Fitting a helical minibinder to an insect protein kinase

A protein surface that mixes hydrophobic side chains with acids and bases sets a binder two tasks at once: covering nonpolar atoms, and making up for the water that charged groups lose on contact. The site considered here was such a surface, on a non-specific serine/threonine protein kinase from Diptera, and its partner was a minibinder of 63 residues. Every structure and binding outcome described here was computed, and none was measured.

Target sequence: MSLEILKQGAEGRLYLGDFKGEACLIKERFVKKYRHPELNTQITRQRMKAEAKASGRCLAAGILAPKILHSDLNTHKLYMEYFDAAKTAKQFIQETVSTQTEDEAKKCLLEFCTRIGEIIGKMHSNHIIHGDLTTSNILINPKGGDYDVILIDFGLSHYNQATEDKGVDLYVLERALLSTHSEQPYIFEHVLAAYRTACGKDEQAVLTKFEEVRARGRKRTMIG

Starting binder sequence: ETFEERSLQLIEENRKKSIFEIIRIVAAEMGREFGDASLFEKNDQIILELLSEYAYKHPEILN

Predicted structure:
């Protein structure tokens, strides 16, 4: 079965491939030749296992994520569900604002923000830390005149009950939205509001840690 | 004392633990000393680079 390269970066490659007769996405992580080879193997295998584990935990909690079909730890390839009709949330936001009036786009995006906030809140209420929560790692998958929201790219994910790690996840998302979607500042505000309704009993502690992380991030930016 | 110097000291102090444990311990301790910077991808990469250099000098850490 020949592989079709869909995307390539410095860290690895995405292929369209086949697993037991079904189309799938194959995520390959490249060997980092400048790194000690045995250390690189241990870290790469750990991240593959963490990604598979986090995706499975999301699915078990009712959070849409790619089903993991196969892990090849020798070639560093992870086989997973492919959503060929999906767009990233980044693309969805950009297309919405470019094709609609400001008022129409805001109305559309407020519904979108509610869904995102509730899903991230549910993820954190299950103690799943994404680790790279950006609009490029959220898929919008068509579903009959509506859509599903799917979380992807759990390569830096882990399980942790600590509220600080949840605050860091939110900070990463805020930075991604302010950097990429700076003309729609209401997006993060509304996502956070919806998050608060879904993140469970640790809400206040998480928000406190989020504010602490924000303050440190602003201070670092101003200094350097 | 720099972030790098402290990270190497913590790697050395925990050298008999698994690589996974070492990364988690160093990240947690550096987060307490240098704020939440150890939780961001950039600081994780610095720790992994330092651990790689340490492993070349002390290959037993990979056992």
């Amino acid at each position: 079965m020949s592989l079709e390269i869909l995307k390539q970066g410095a860290e690895g490659r995405l292929y369209l491939g086949d697993f037991k007769g079904e189309a799938c996405l194959i995520k390959e992580r490249f060997v980092k030749k400048y790194r000690h080879p045995e250390l690189n193997t241990q870290i790469t295998r750990q991240r593959m296992k963490a990604e598979a584990k986090a995706s499975g935990r999301c699915l078990a909690a009712g959070i849409l994520a790619p089903k993991i079909l196969h892990s090849d730890l020798n070639t560093h390839k992870l086989y997973m569900e492919y959503f060929d009709a999906a767009k990233t949330a980044k693309q969805f936001i950009q297309e919405t604002v470019s094709t609609q009036t400001e008022d129409e786009a805001k109305k559309c995006l407020l519904e979108f923000c509610t869904r995102i906030g509730e899903i991230i809140g549910k993820m954190h209420s299950n103690h799943i830390i994404h680790g790279d929560l950006t609009t490029s790692n959220i898929l919008i998958n068509p579903k009959g005149g509506d859509y599903d929201v799917i979380l992807i790219d759990f390569g830096l994910s882990h399980y942790n009950q600590a509220t600080e790690d949840k605050g860091v996840d939110l900070y990463v998302l805020e930075r991604a939205l302010l950097s990429t979607h700076s003309e729609q500042p209401y997006i993060f505000e509304h996502v956070l509001a919806a998050y608060r309704t879904a993140c469970g009993k640790d809400e206040q502690a998480v928000l406190t840690k989020f504010e602490e992380v924000r303050a440190r991030g602003r201070k670092r930016t101003m200094i350097g | 004392e720099t972030f790098e110097e402290r990270s190497l000291q913590l790697i050395e102090e925990n050298r008999k633990k698994s690589i996974f444990e070492i990364i988690r311990i160093v990240a947690a301790e550096m987060g307490r000393e240098f704020g939440d910077a150890s939780l961001f991808e950039k600081n994780d990469q610095i720790i992994l680079e330092l651990l790689s250099e340490y492993a070349y000098k002390h290959p037993e850490i990979l056992n």

In the starting model, the binder's second and third helices and its C-terminal loop gathered around the target stretch from R35 to R47, with further contacts at target H158 and Y171. Each change was made to the working design, meaning the best one so far, and was judged against it.

The first design carried L51R, in the third helix, where the leucine had rested against target L39. Set against the working design, its predicted affinity came out behind, and the leucine stayed. No reliable bound pose emerged, so the arginine's contacts were unknown. A long, charged side chain was probably a poor match for a hydrophobic neighbour.

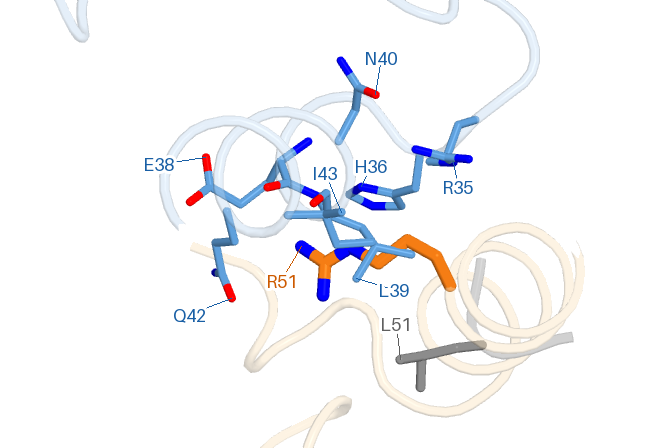
L51R laid onto the earlier design's pose, with the old side chain in gray, the new one in orange and target residues, including H36, L39 and I43, in blue. Here and below, any dashes link polar atoms that lie close in one sampled model; a bond that most other predictions lack is treated as absent in the text.

L62V altered the C-terminal loop, where the leucine touched target H36, E38 and L39 and its backbone hydrogen-bonded to target Q42. I'd call this change a heavy loser for predicted binding, and it was dropped. The binder could no longer be placed with confidence. Valine is shorter and branches closer to the backbone, so it may have failed to reach across the patch.

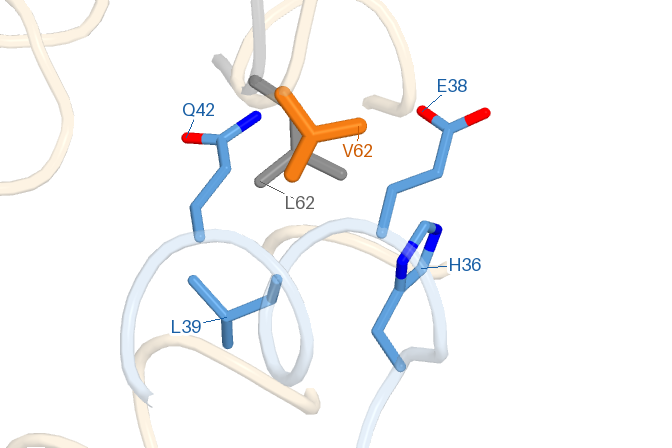
L62V beside target H36, E38, L39 and Q42.

L51W put tryptophan in place of the leucine that lay on target L39. With it in the binder, computed affinity fell sharply, and the working design stood. The pose was again uncertain. Taken with the arginine result, this suggested limited room at the position, even for a hydrophobic side chain.

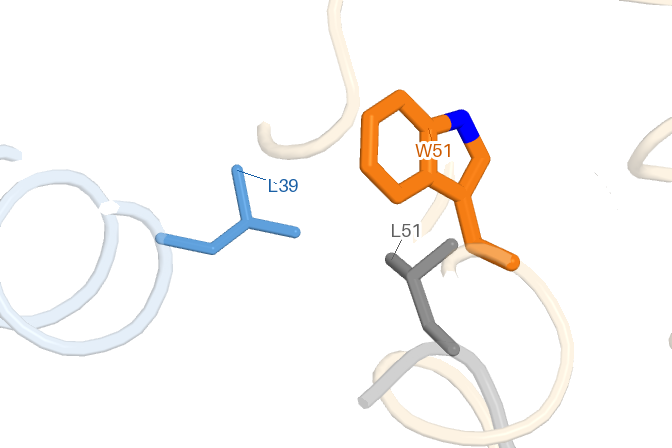
L51W beside target L39.

G31R added a side chain in the second helix, at a glycine with no steady target contact. The prediction was for a far better binder, and this became the working design. The arginine formed a salt bridge with target D132 and lay against target V172. The pose also shifted: binder E1 paired with target R220, binder I19 reached target I43, and binder F20 met target R47. Binder E41 was no longer close to the like charge of target D132, while binder D44 lost its salt bridge to target R47. Giving that target aspartate a positive partner in place of a negative neighbour plausibly explained much of the gain, though the wider rearrangement may have contributed.

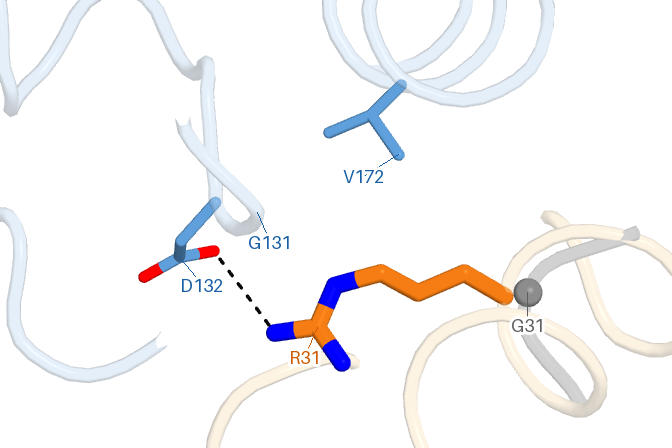
G31R with target G131, D132 and V172, the old binder laid onto the new pose.

Y56F removed the hydroxyl from a third-helix tyrosine that leaned on target H36. Predicted affinity went down, and the tyrosine was kept. The phenylalanine still touched target H36 and also met target R35, while the salt bridge from binder E1 to target R220 disappeared. The hydroxyl may have suited these polar surroundings, but the contacts gave no clear explanation.

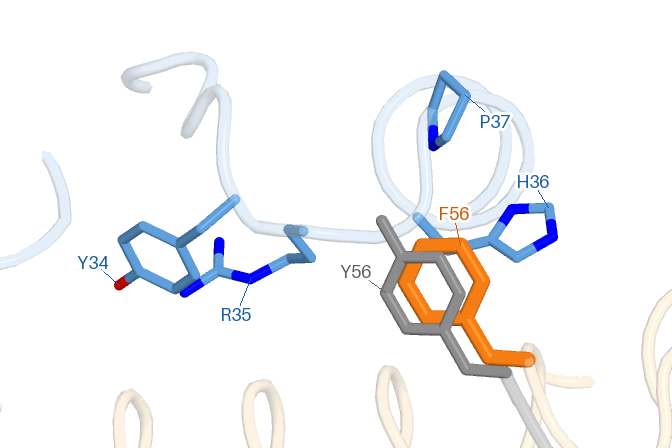
Y56F with target Y34, R35, H36 and P37.

A28G took the methyl group from a second-helix alanine that only grazed target V168. The variant came out behind the working design in modelled affinity and was set aside. Glycine made no lasting contact, and binder R31 lost its packing against target V172. Because glycine makes a backbone more flexible, it may have loosened the helix that presented this arginine.

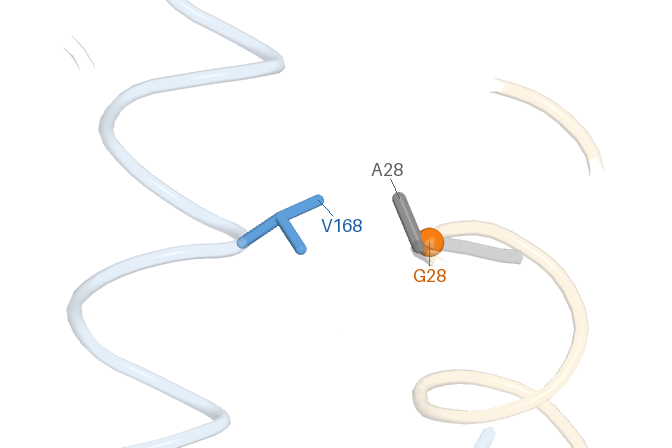
A28G beside target V168.

I19P replaced a second-helix isoleucine that sat against target L39 and I43. I'd call it a winner for predicted binding, and it joined G31R in the working design. Proline kept the same partners, and farther along, binder R32 gained a salt bridge with target E164. Proline usually disrupts the middle of a helix but is often comfortable near its start, where this one lay. It may have steadied the backbone there, since the local contacts alone did not account for the gain.

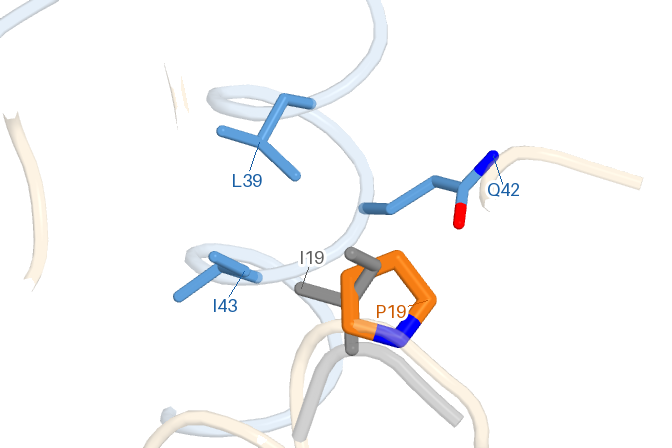
I19P with target L39, Q42 and I43.

Y56S exchanged the tyrosine on target H36 for a small polar residue. When serine went in, expected affinity dropped steeply, and the change was discarded. Serine merely brushed target R35 and H36. Binder S52 lost its hydrogen bond to the backbone of target H36, and binder L48 and E49 came away from target R35 and Y34, respectively, although a salt bridge appeared between binder E49 and target K32. The ring probably helped seat the helix along this target loop. Neither a ring alone nor a hydroxyl alone had matched tyrosine.

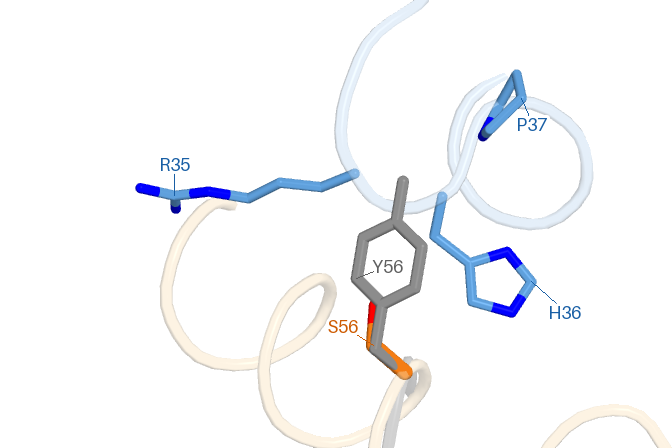
Y56S with target R35, H36 and P37.

F20Y added a hydroxyl to a second-helix phenylalanine lying among target Q46, R47, A50 and L156. The variant was predicted to bind on par with the working design and was not adopted. Tyrosine kept the contacts with target Q46, R47 and A50, and traded packing on target L156 for hydrogen bonds to the backbone of target G155 and S157. Such bonds replace ones made with water, which may be why they brought no net benefit.

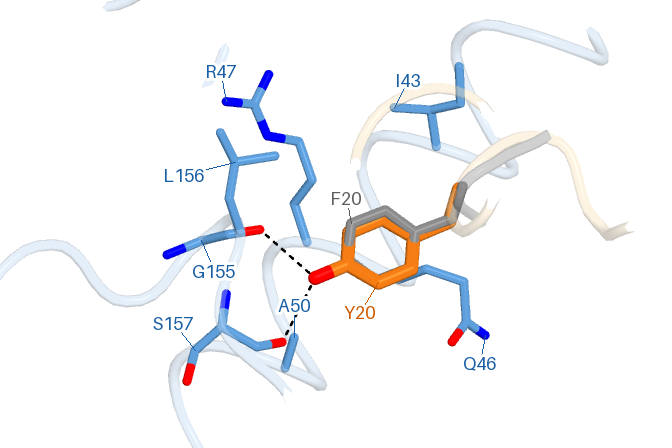
F20Y among target residues including Q46, R47, A50, G155, L156 and S157.

A55Q lengthened a third-helix alanine that sat against target H36. Predicted affinity went far down, so the alanine remained. There was no trustworthy pose to inspect. A reasonable inference was that the helix approached the histidine too closely to admit a larger, polar side chain.

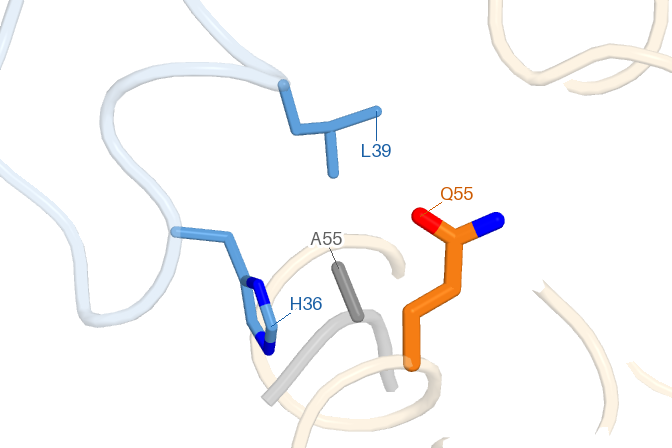
A55Q with target H36 and L39.

I46V trimmed a third-helix isoleucine that had no regular contact with the target. Its computed affinity came out even with that of the working design, which stayed as it was. Valine made no steady contact either, consistent with a position outside the interface.

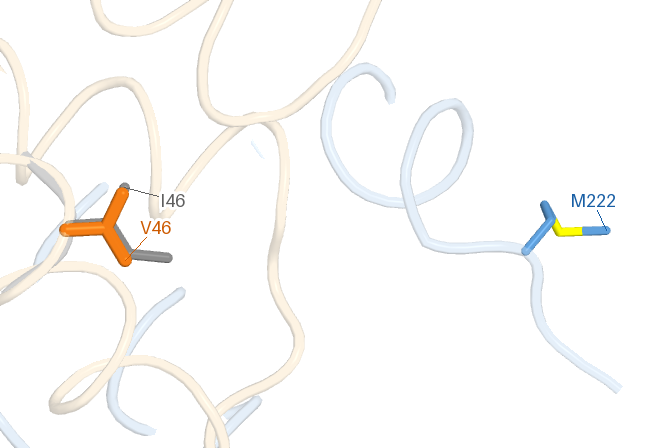
I46V with target M222.

L51W was then made in the design carrying I19P+G31R, where the leucine still rested on target L39. On the prediction, I'd call it a loser by a wide margin, and it was not kept. Once more, no convincing pose was found. The gains elsewhere apparently could not make up for a bulky ring at this spot.

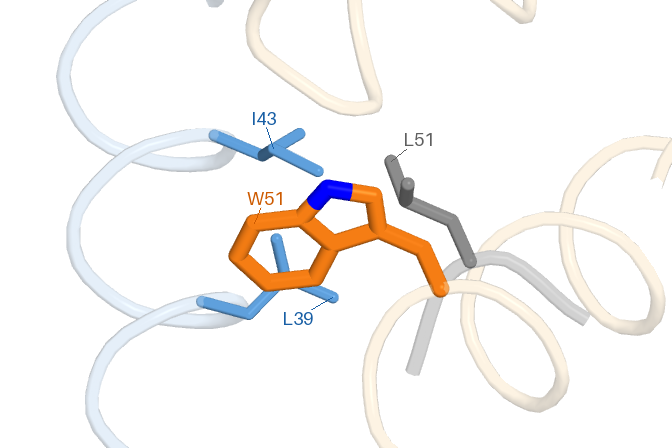
L51W laid onto the earlier design's pose, with target L39 and I43.

E33D shortened a second-helix glutamate that formed a salt bridge with target R220. With aspartate in the binder, modelled affinity held, and the glutamate was left in place. Aspartate preserved the bridge and also packed against that arginine, so either length of acid seemed able to reach this flexible partner.

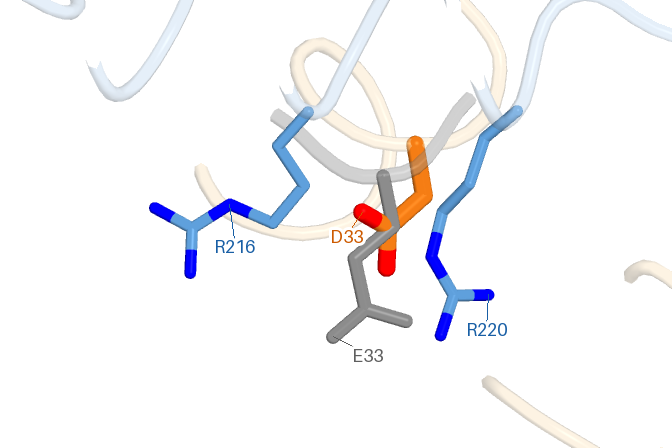
E33D with target R216 and R220.

R32V replaced a second-helix arginine that paired with target E164, touched target V168 and V213, and lay near the like charge of target R216. The models pointed to a better binder, and the working design became I19P+G31R+R32V. Valine gave up the salt bridge and nestled against target V168, Y171, V213 and R216. A compact nonpolar group likely suited this largely hydrophobic patch, and relief of the repulsion between the arginines may also have helped.

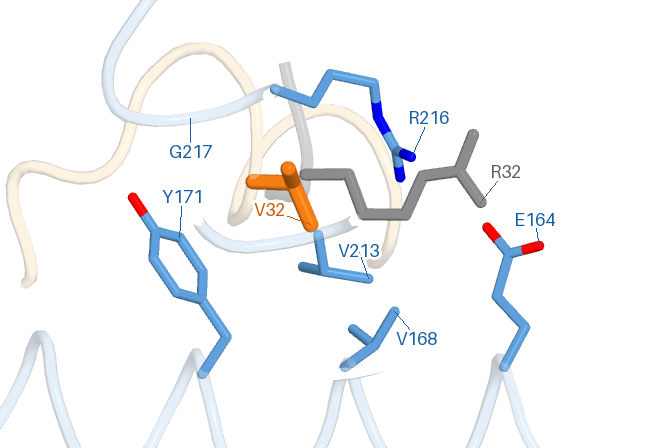
R32V with target E164, V168, Y171, V213, R216 and G217.

L48V shortened a third-helix leucine in contact with target R35 and I43. Predicted affinity stayed about the same, and the change was not carried forward. Valine retained both partners. Elsewhere, binder E1 lost its salt bridge to target R220, binder P19 left target I43, and binder A37 left target R175, which suggested that these contacts were not essential.

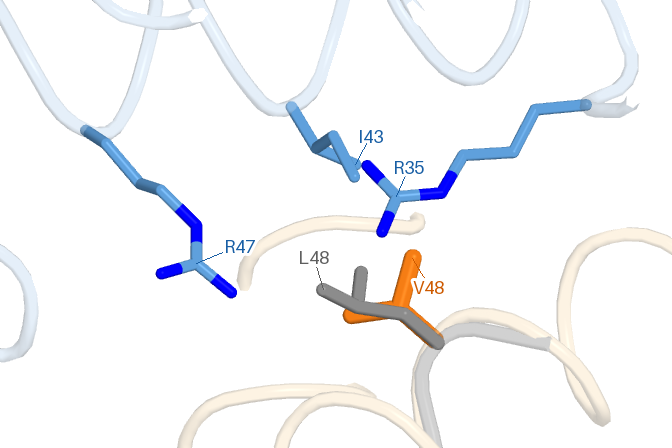
L48V with target R35, I43 and R47.

E1M changed the binder's N-terminal glutamate, which held target R220 through a salt bridge and a backbone hydrogen bond. Set against the working design, the variant came out even in expected affinity, and the glutamate stayed. Methionine had no persistent contact with the target. An ion pair at a chain end may be worth little, because water competes for the charges and a mobile terminus must be held still.

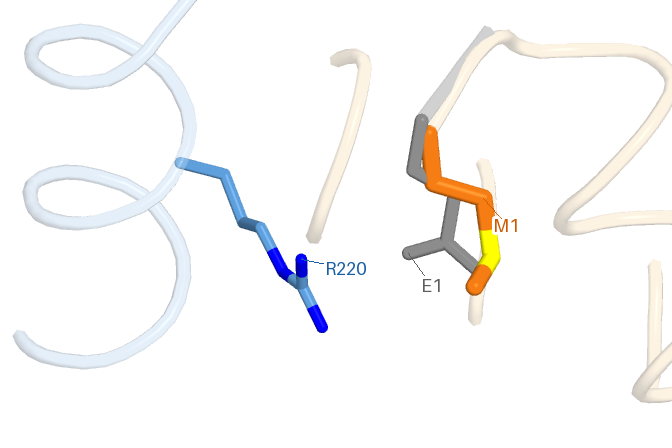
E1M beside target R220.

I46T put a polar residue at the third-helix isoleucine that lacked a steady target partner. I'd call it neutral for predicted binding, and the working design was unchanged. Threonine also stayed off the target, while binder E49 gained packing against target R35. As with valine, the position seemed tolerant because it contributed little to the interface.

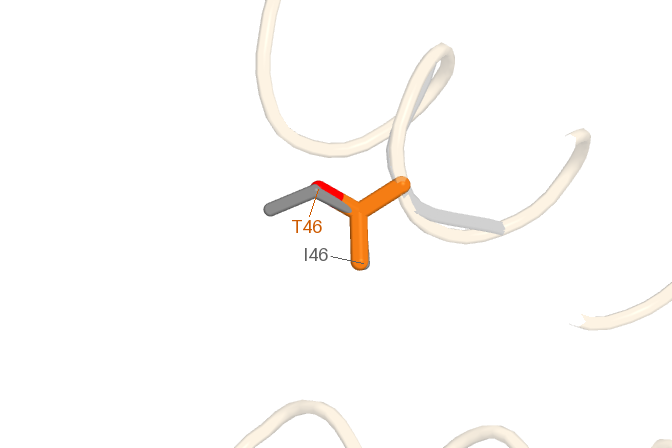
I46T, with no target residue close enough to be drawn.

The best design overall was I19P+G31R+R32V, which had a confidently modelled interface and was predicted to bind far better than the start.

Final binder sequence: ETFEERSLQLIEENRKKSPFEIIRIVAAEMRVEFGDASLFEKNDQIILELLSEYAYKHPEILN

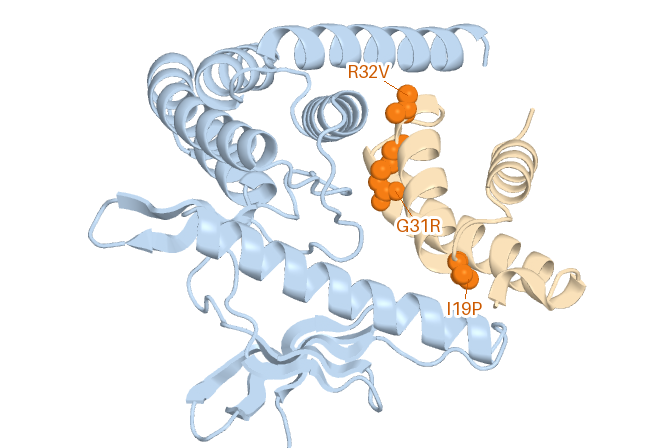
The whole final complex, with the target in pale blue, the binder in pale orange and the side chains of I19P+G31R+R32V as orange spheres.

Around target H36 and L39, the predictions favored a close fit of size and shape: leucine at binder positions 51 and 62, a small alanine at 55 and tyrosine at 56. Nearby, they preferred proline to isoleucine at binder position 19, against target L39 and I43, and accepted either phenylalanine or tyrosine at position 20. Farther along the second helix, they favored arginine at binder position 31 to pair with target D132, a compact hydrophobic valine at 32 to meet target V168, Y171 and V213, and alanine over glycine at 28. Binder positions 1, 33, 46 and 48 tolerated the changes tried.

The predictions argued against charge or extra bulk at binder position 51, a longer polar side chain at 55, a shorter one at 62, and loss of either the ring or the hydroxyl at 56. They did not reward every added hydrogen bond or salt bridge. What they favored was a binder that fitted the hydrophobic patches snugly and offered target D132 an opposite charge.